Client: My target is a HicB-like antitoxin domain-containing protein from Alphaproteobacteria, possibly just one domain of it: MDKETRRYVAVIMKEPDAPYLATVPDLGAMFTLGDTAEEAKANLPDAIETYLDGMGTDGRSLPEPRSRKAVLAHIEEPVVEDYVIEIDVAPETEPSLTNRNSFRR

The starting design is a 66-residue minibinder: RRVFRAEEVRAEADRLLGEPDSSVSEQELRTMIRLSRYAAYAPDVSEEDRRYFRAAAAELYRRLEQ

Here is the predicted structure of the unmutated complex.
Amino acid sequence: MDKETRRYVAVIMKEPDAPYLATVPDLGAMFTLGDTAEEAKANLPDAIETYLDGMGTDGRSLPEPRSRKAVLAHIEEPVVEDYVIEIDVAPETEPSLTNRNSFRR
Amino acid sequence: RRVFRAEEVRAEADRLLGEPDSSVSEQELRTMIRLSRYAAYAPDVSEEDRRYFRAAAAELYRRLEQ
């Protein structure tokens, strides 16, 4: 059985006088804050891994990914960056991040 | 630098809503308003939690505007 990779949109946002906020809206309510975009982005992989661990513990499956347009439709703050994260899904194993280094760009 | 999941957003919003108005900073209110609004749109949040997050954001905002 071949591996399947699902692609989710991550978003980094900023309002004046507020910290940077990063999230992956399709993976539920998880948020990271940072004084810079790089800090918020760098904290996101650990938040994603915690989400994936909870899924496995709860016996839940990954949510269906939405398009970039659909994800951004509910974002009212200025978007500094949006990018794709990849999660490997295999029938016999737990989902995992494909490449944590992609969060360091 | 801080990571929040839905449970943590809810617990912190509950804490702020349970405090007297003068004991909560504007920055704390603004942060929790922001997170509550986004949590309300999360796809894996129950309809009950979605209603909670919308109400919490509105109430925290009213306190900010006092």
């Amino acid at each position: 059985m071949d591996k399947e990779t699902r692609r989710y949109v991550a978003v980094i946002m900023k309002e004046p006088d507020a910290p940077y906020l990063a999230t992956v809206p399709d993976l539920g309510a998880m948020f990271t804050l940072g004084d810079t975009a790089e800090e918020a982005k760098a904290n996101l992989p650990d938040a994603i891994e915690t989400y994936l661990d909870g899924m496995g513990t709860d016996g839940r499956s990954l949510p269906e990914p939405r398009s970039r347009k659909a994800v951004l439709a509910h974002i009212e703050e200025p978007v500094v960056e949006d990018y794709v994260i990849e999660i490997d899904v295999a029938p016999e194993t737990e989902p995992s991040l494909t490449n944590r280094n992609s969060f360091r760009r | 630098r801080r990571v929040f999941r839905a449970e943590e957003v809810r617990a912190e919003a509950d804490r702020l809503l349970g405090e007297p108005d003068s004991s909560v900073s504007e920055q704390e209110l603004r942060t929790m308003i922001r997170l509550s609004r986004y949590a309300a749109y999360a796809p894996d949040v129950s309809e009950e939690d979605r209603r909670y997050f919308r109400a919490a954001a509105a109430e925290l905002y009213r306190r900010l505007e006092q």

How does it sit?

Consultant: Every structure and effect on binding here is a model's prediction, not a measurement. The binder's opening strand pairs with a target strand, R2 and F4 making backbone hydrogen bonds to target L33 and F31. Its second helix lays L35, Y38 and A39 over a hydrophobic patch formed by target M13, L21 and F31. Binder R34 lies against target A18 and L21, hydrogen-bonds to the P19 backbone and forms a salt bridge with E77. The loop after that helix rests near target G28.

Client: Taking that as the parent, what does Q27Y do?

Consultant: It is predicted to boost binding. In the second helix, Q27 has no steady partner, whereas tyrosine lies against target D17, A18 and P19. Binder R30 and T31 also reach this loop. The broad ring probably gives the loop a surface to settle on. This candidate becomes the parent.

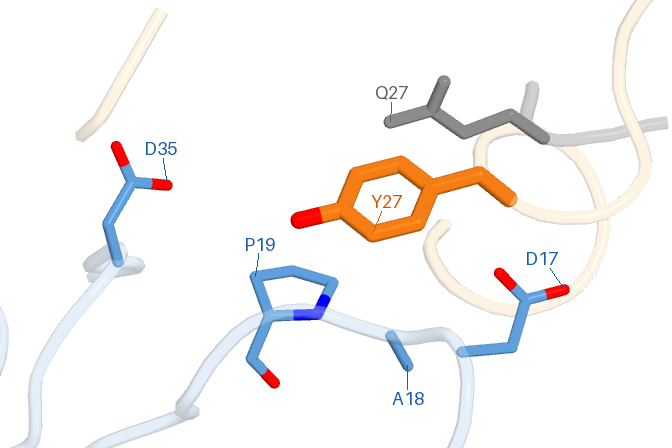
Q27Y near target D17, A18 and P19, with the old side chain gray, the new one orange and target residues blue. Each close-up shows one of several predicted models, with close polar atoms joined by dashes; the text counts only contacts that most of the models share.

Client: What about R34Y?

Consultant: Predicted affinity falls sharply. The model finds no reliable placement for the binder. A rigid, neutral ring presumably cannot reproduce arginine's links to target P19 and E77.

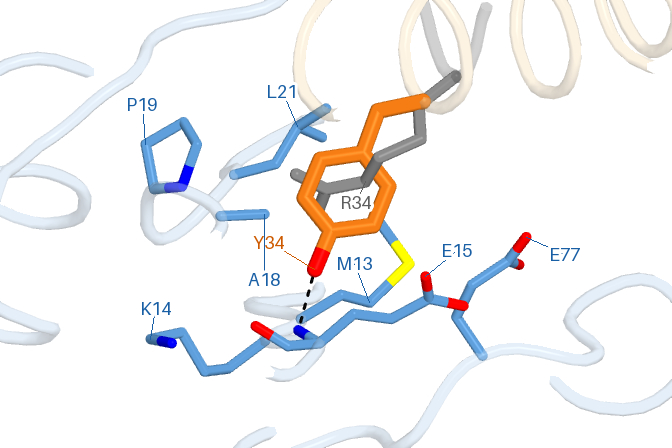
R34Y with target A18, P19, L21 and E77.

Client: And R34E?

Consultant: That is computed to be highly unfavorable, again with no trustworthy pose. It puts an acid where arginine paired with target E77, so repulsion is a plausible cause.

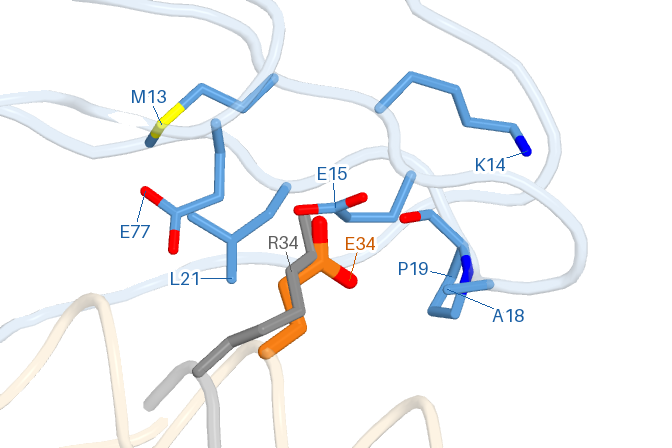
R34E beside target E15, P19 and E77.

Client: How does R34S fare?

Consultant: It is far less likely to bind, by the model. Serine only grazes target E15 and L21, and seems too short to replace arginine's packing or polar bonds. Binder R2 also loses a salt bridge with target D35.

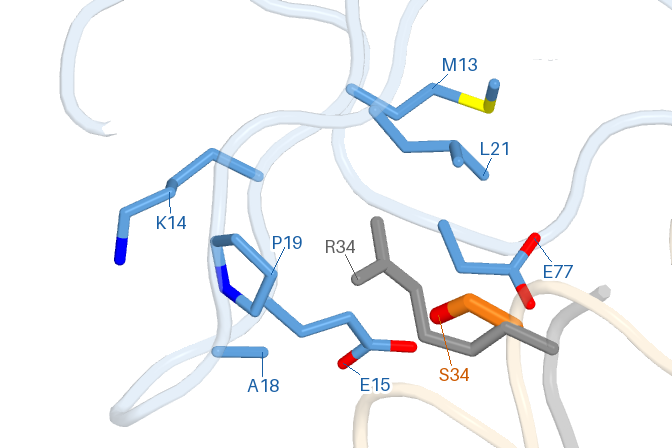
R34S near target E15, L21 and E77.

Client: What happens with R1Y?

Consultant: It is predicted to diminish binding. The terminal arginine brushes target L33, while tyrosine finds no lasting contact. So small a change in contacts doesn't explain the decline.

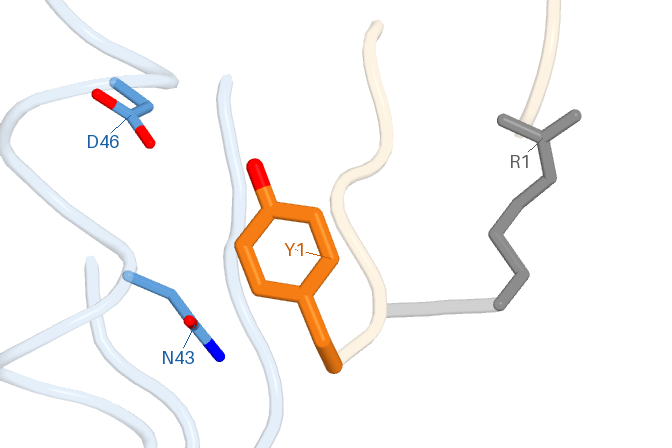
R1Y near target N43 and D46, with the old binder laid onto the new pose.

Client: And A42N, in the loop after the second helix?

Consultant: Predicted affinity falls. Alanine nestles against target G28 and A29. Asparagine adds hydrogen bonds to the backbone of target P25 and G28, but binder P43 leaves G28, and binder R30 and T31 lose target D17 and P19. The larger side chain may shift the helix, costing more than the new bonds return.

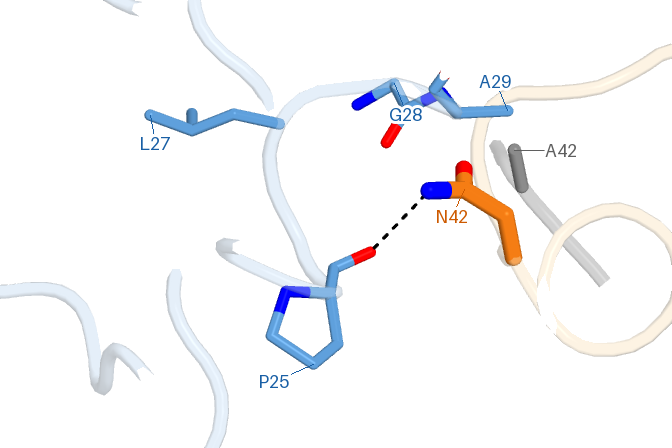
A42N with target P25, G28 and A29.

Client: What does L35I do?

Consultant: It is predicted to be tolerated, with no real change. Isoleucine covers target L21 and F31 as leucine does, suggesting that either shape suits this hydrophobic spot. The parent keeps leucine.

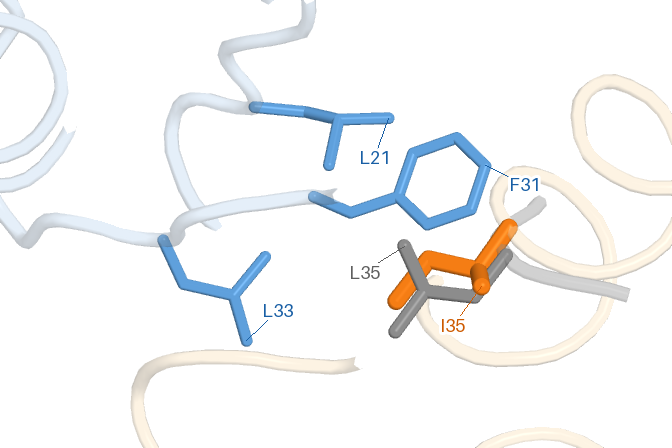
L35I with target L21, F31 and L33.

Client: How about R5E, on the strand?

Consultant: The edit is predicted to be advantageous. Arginine only skims target A29 and T50 in the parent, whereas glutamate rests against Y51. Binder D44 also gains a hydrogen bond to target Y51 and a salt bridge with R60. Removing a positive charge may help that arginine approach. The parent now carries Q27Y/R5E.

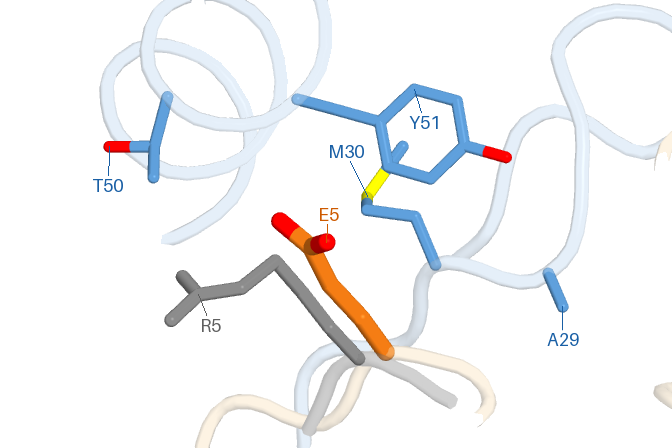
R5E near target A29, T50 and Y51.

Client: And V3T?

Consultant: Predicted affinity is about level. Valine lightly touches target F31, T32 and A47, and the similarly shaped threonine sits against T32 and A47. This strand position seems to accept a hydroxyl, but the edit is not adopted here.

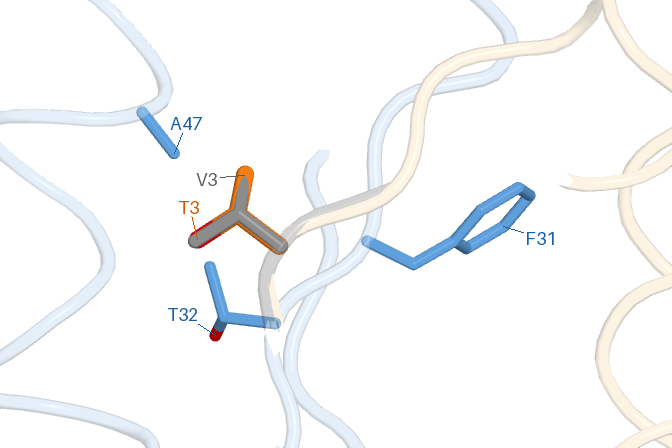
V3T with target F31, T32 and A47.

Client: What about R2I?

Consultant: It is predicted to be severely damaging. R2 lies against target L33 and shares a backbone hydrogen bond with it. Isoleucine loses both, merely brushing target F31, T32 and N43. Although that bond belongs to the backbone, the side chain apparently influences whether the strand end stays paired.

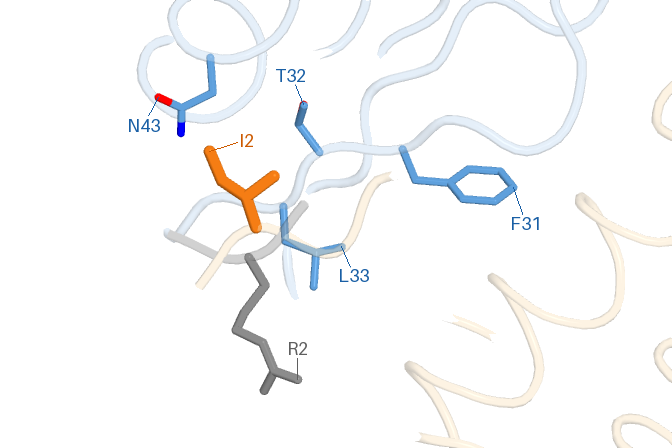
R2I near target T32, L33 and N43.

Client: How does R34M come out?

Consultant: It is computed to be strongly unfavorable. Methionine keeps contact with target L21 but gives up A18, P19 and E77. Binder R37 picks up a salt bridge with E77, yet binder E5 loses target Y51, and binder E26 sits close to the like-charged target D17. In this setting, methionine seems to replace too little of what arginine supplies.

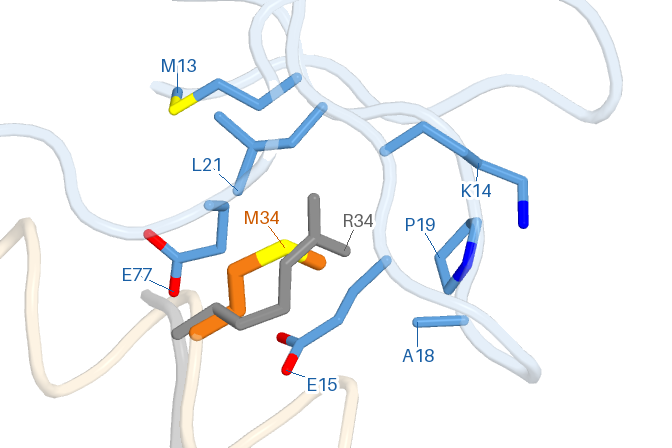
R34M with target P19, L21 and E77.

Client: And A39M?

Consultant: Predicted affinity drops steeply, and the model cannot place the binder with confidence. Alanine sits directly against target F31, probably leaving no room for a longer side chain.

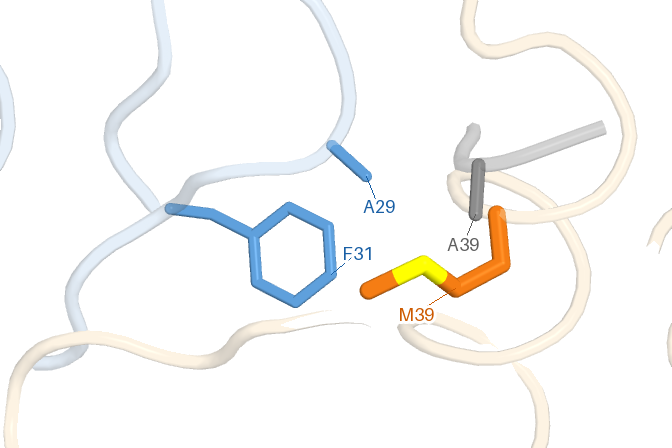
A39M beside target A29 and F31.

Client: What does R1Y/V3M/F4W/R34I do?

Consultant: The combination is predicted to diminish binding greatly. Y1 makes only glancing contacts, M3 reaches target M30, A47 and T50, and W4 preserves phenylalanine's strand pairing and packing. I34 touches target E15 in place of all arginine's partners. That loss is a suspect, but no edit can be singled out.

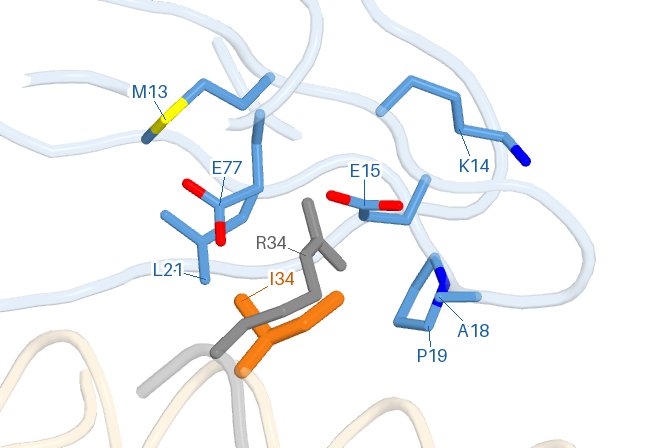
R34I, one of this candidate's edits, near target E15, L21 and E77.

Client: What about Y27P?

Consultant: By the model, that is much less likely to bind. Proline gives up tyrosine's contacts with target D17, A18 and P19, and binder R30 loses D17 too. Besides removing the aromatic surface, proline may distort the helix.

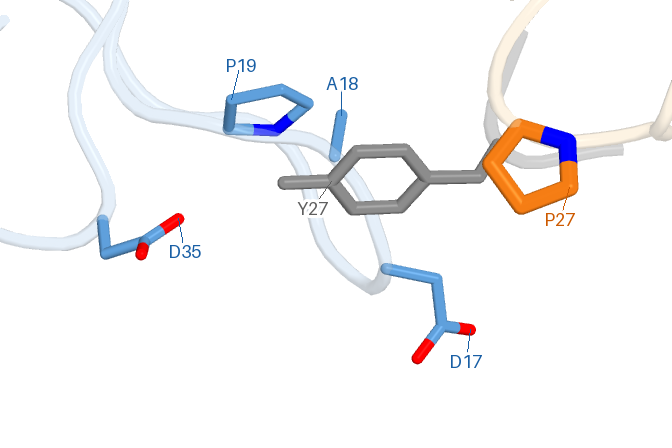
Y27P near target D17, A18 and P19.

Client: And Y38M?

Consultant: It is predicted to be very damaging. Tyrosine spans target M13, L21 and F31 and hydrogen-bonds to E77. Methionine retains only M13 and F31, while binder E5 and D44 lose contacts farther away. Both ring and hydroxyl probably help seat the helix.

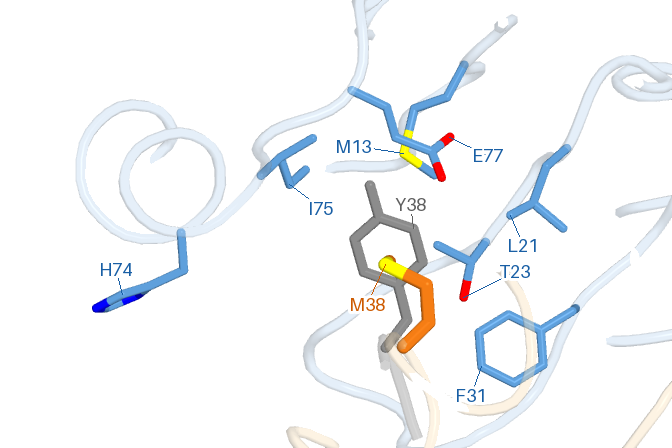
Y38M with target M13, L21, F31 and E77.

Client: How does R1K/R2V/R34I/A39M fare?

Consultant: Predicted affinity falls a long way, with no dependable pose to inspect. The edits alter the strand end at target L33, remove the salt bridge from R34 to target E77 and add bulk against F31. A39M is heavily penalized alone and might suffice, but the shares cannot be separated.

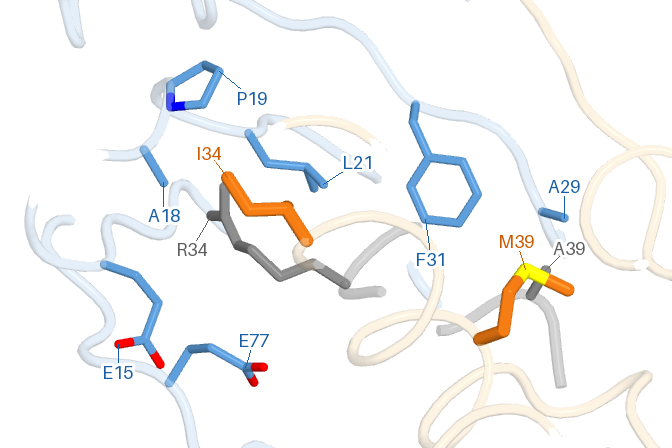
R34I/A39M, from this candidate, with target L21, F31 and E77.

Client: And F4M/R34W/Y41F/V45I?

Consultant: That set is computed to be very unfavorable, and the binder's placement is uncertain. In the parent, Y41 and V45 make little or no contact, whereas F4 covers target F31 and L33, and R34 links P19 with E77. The edits at 4 and 34 are thus likelier causes, though that is unproven.

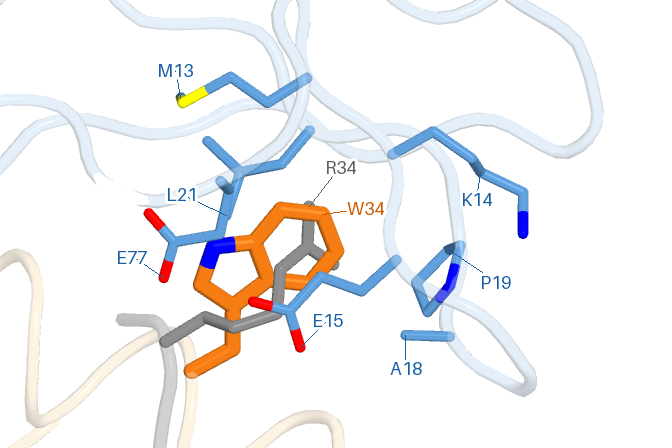
R34W, from this candidate, near target P19, L21 and E77.

Client: What about R1S/V3T/R34M/R37K?

Consultant: Together they are predicted to boost binding. S1 has no steady contact, and T3 rests on target T32. M34 loses arginine's polar bonds but lies against target M13, L21 and E77. Where R37 had no regular partner, K37 forms salt bridges with target E76 and E77. Binder R30 also pairs with target E15, and Y38 hydrogen-bonds to the target's E76 backbone while leaving L21.

Since R34M alone is strongly unfavorable in the predictions, context matters. Lysine may take over the charge pairing while methionine fills the hydrophobic patch, but its contribution is not isolated. This candidate becomes the parent.

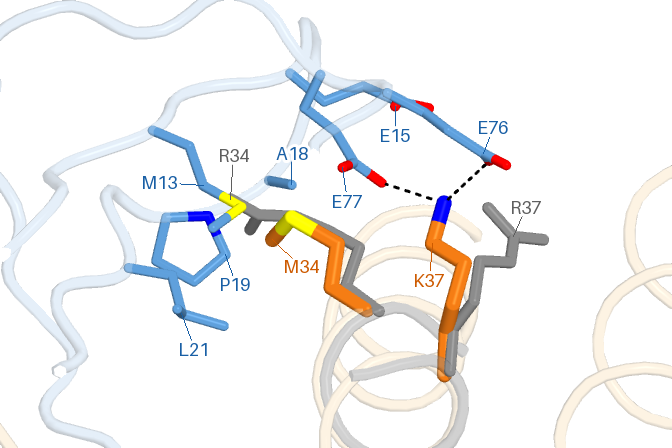
R34M/R37K, from this candidate, with target M13, L21, E76 and E77.

Client: Which design is best overall?

Consultant: That one, carrying R1S/V3T/R5E/Q27Y/R34M/R37K. It has a confidently modelled interface and is predicted to bind far better than the start: SRTFEAEEVRAEADRLLGEPDSSVSEYELRTMIMLSKYAAYAPDVSEEDRRYFRAAAAELYRRLEQ

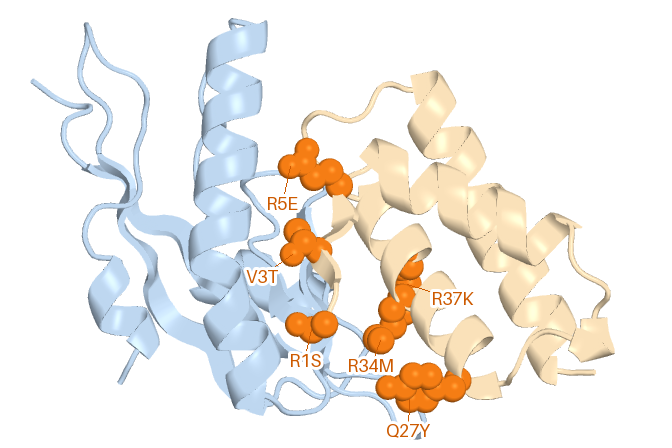
The final complex, target pale blue and binder pale orange, with side chains that differ from the start as orange spheres.

Client: So what does this target want from a binder?

Consultant: The predictions favor a strand paired with target F31 and L33, keeping binder R2 and F4, with valine or threonine at 3 and glutamate at 5 beside target Y51. On the helix, they favor tyrosine at 27 against the target's D17 to P19 loop, leucine or isoleucine at 35, and tyrosine at 38 linking the hydrophobic patch to target E77. Small alanines suit binder positions 39 and 42, and binder D44 pairs with target Y51 and R60.

They also favor a positive charge near target E77, from either R34 or K37 accompanied by M34, as in the final combination. They count against replacing R34 alone with tyrosine, glutamate, serine or methionine, and against tyrosine at 1, isoleucine at 2, proline at 27, methionine at 38 and added bulk at 39 or 42.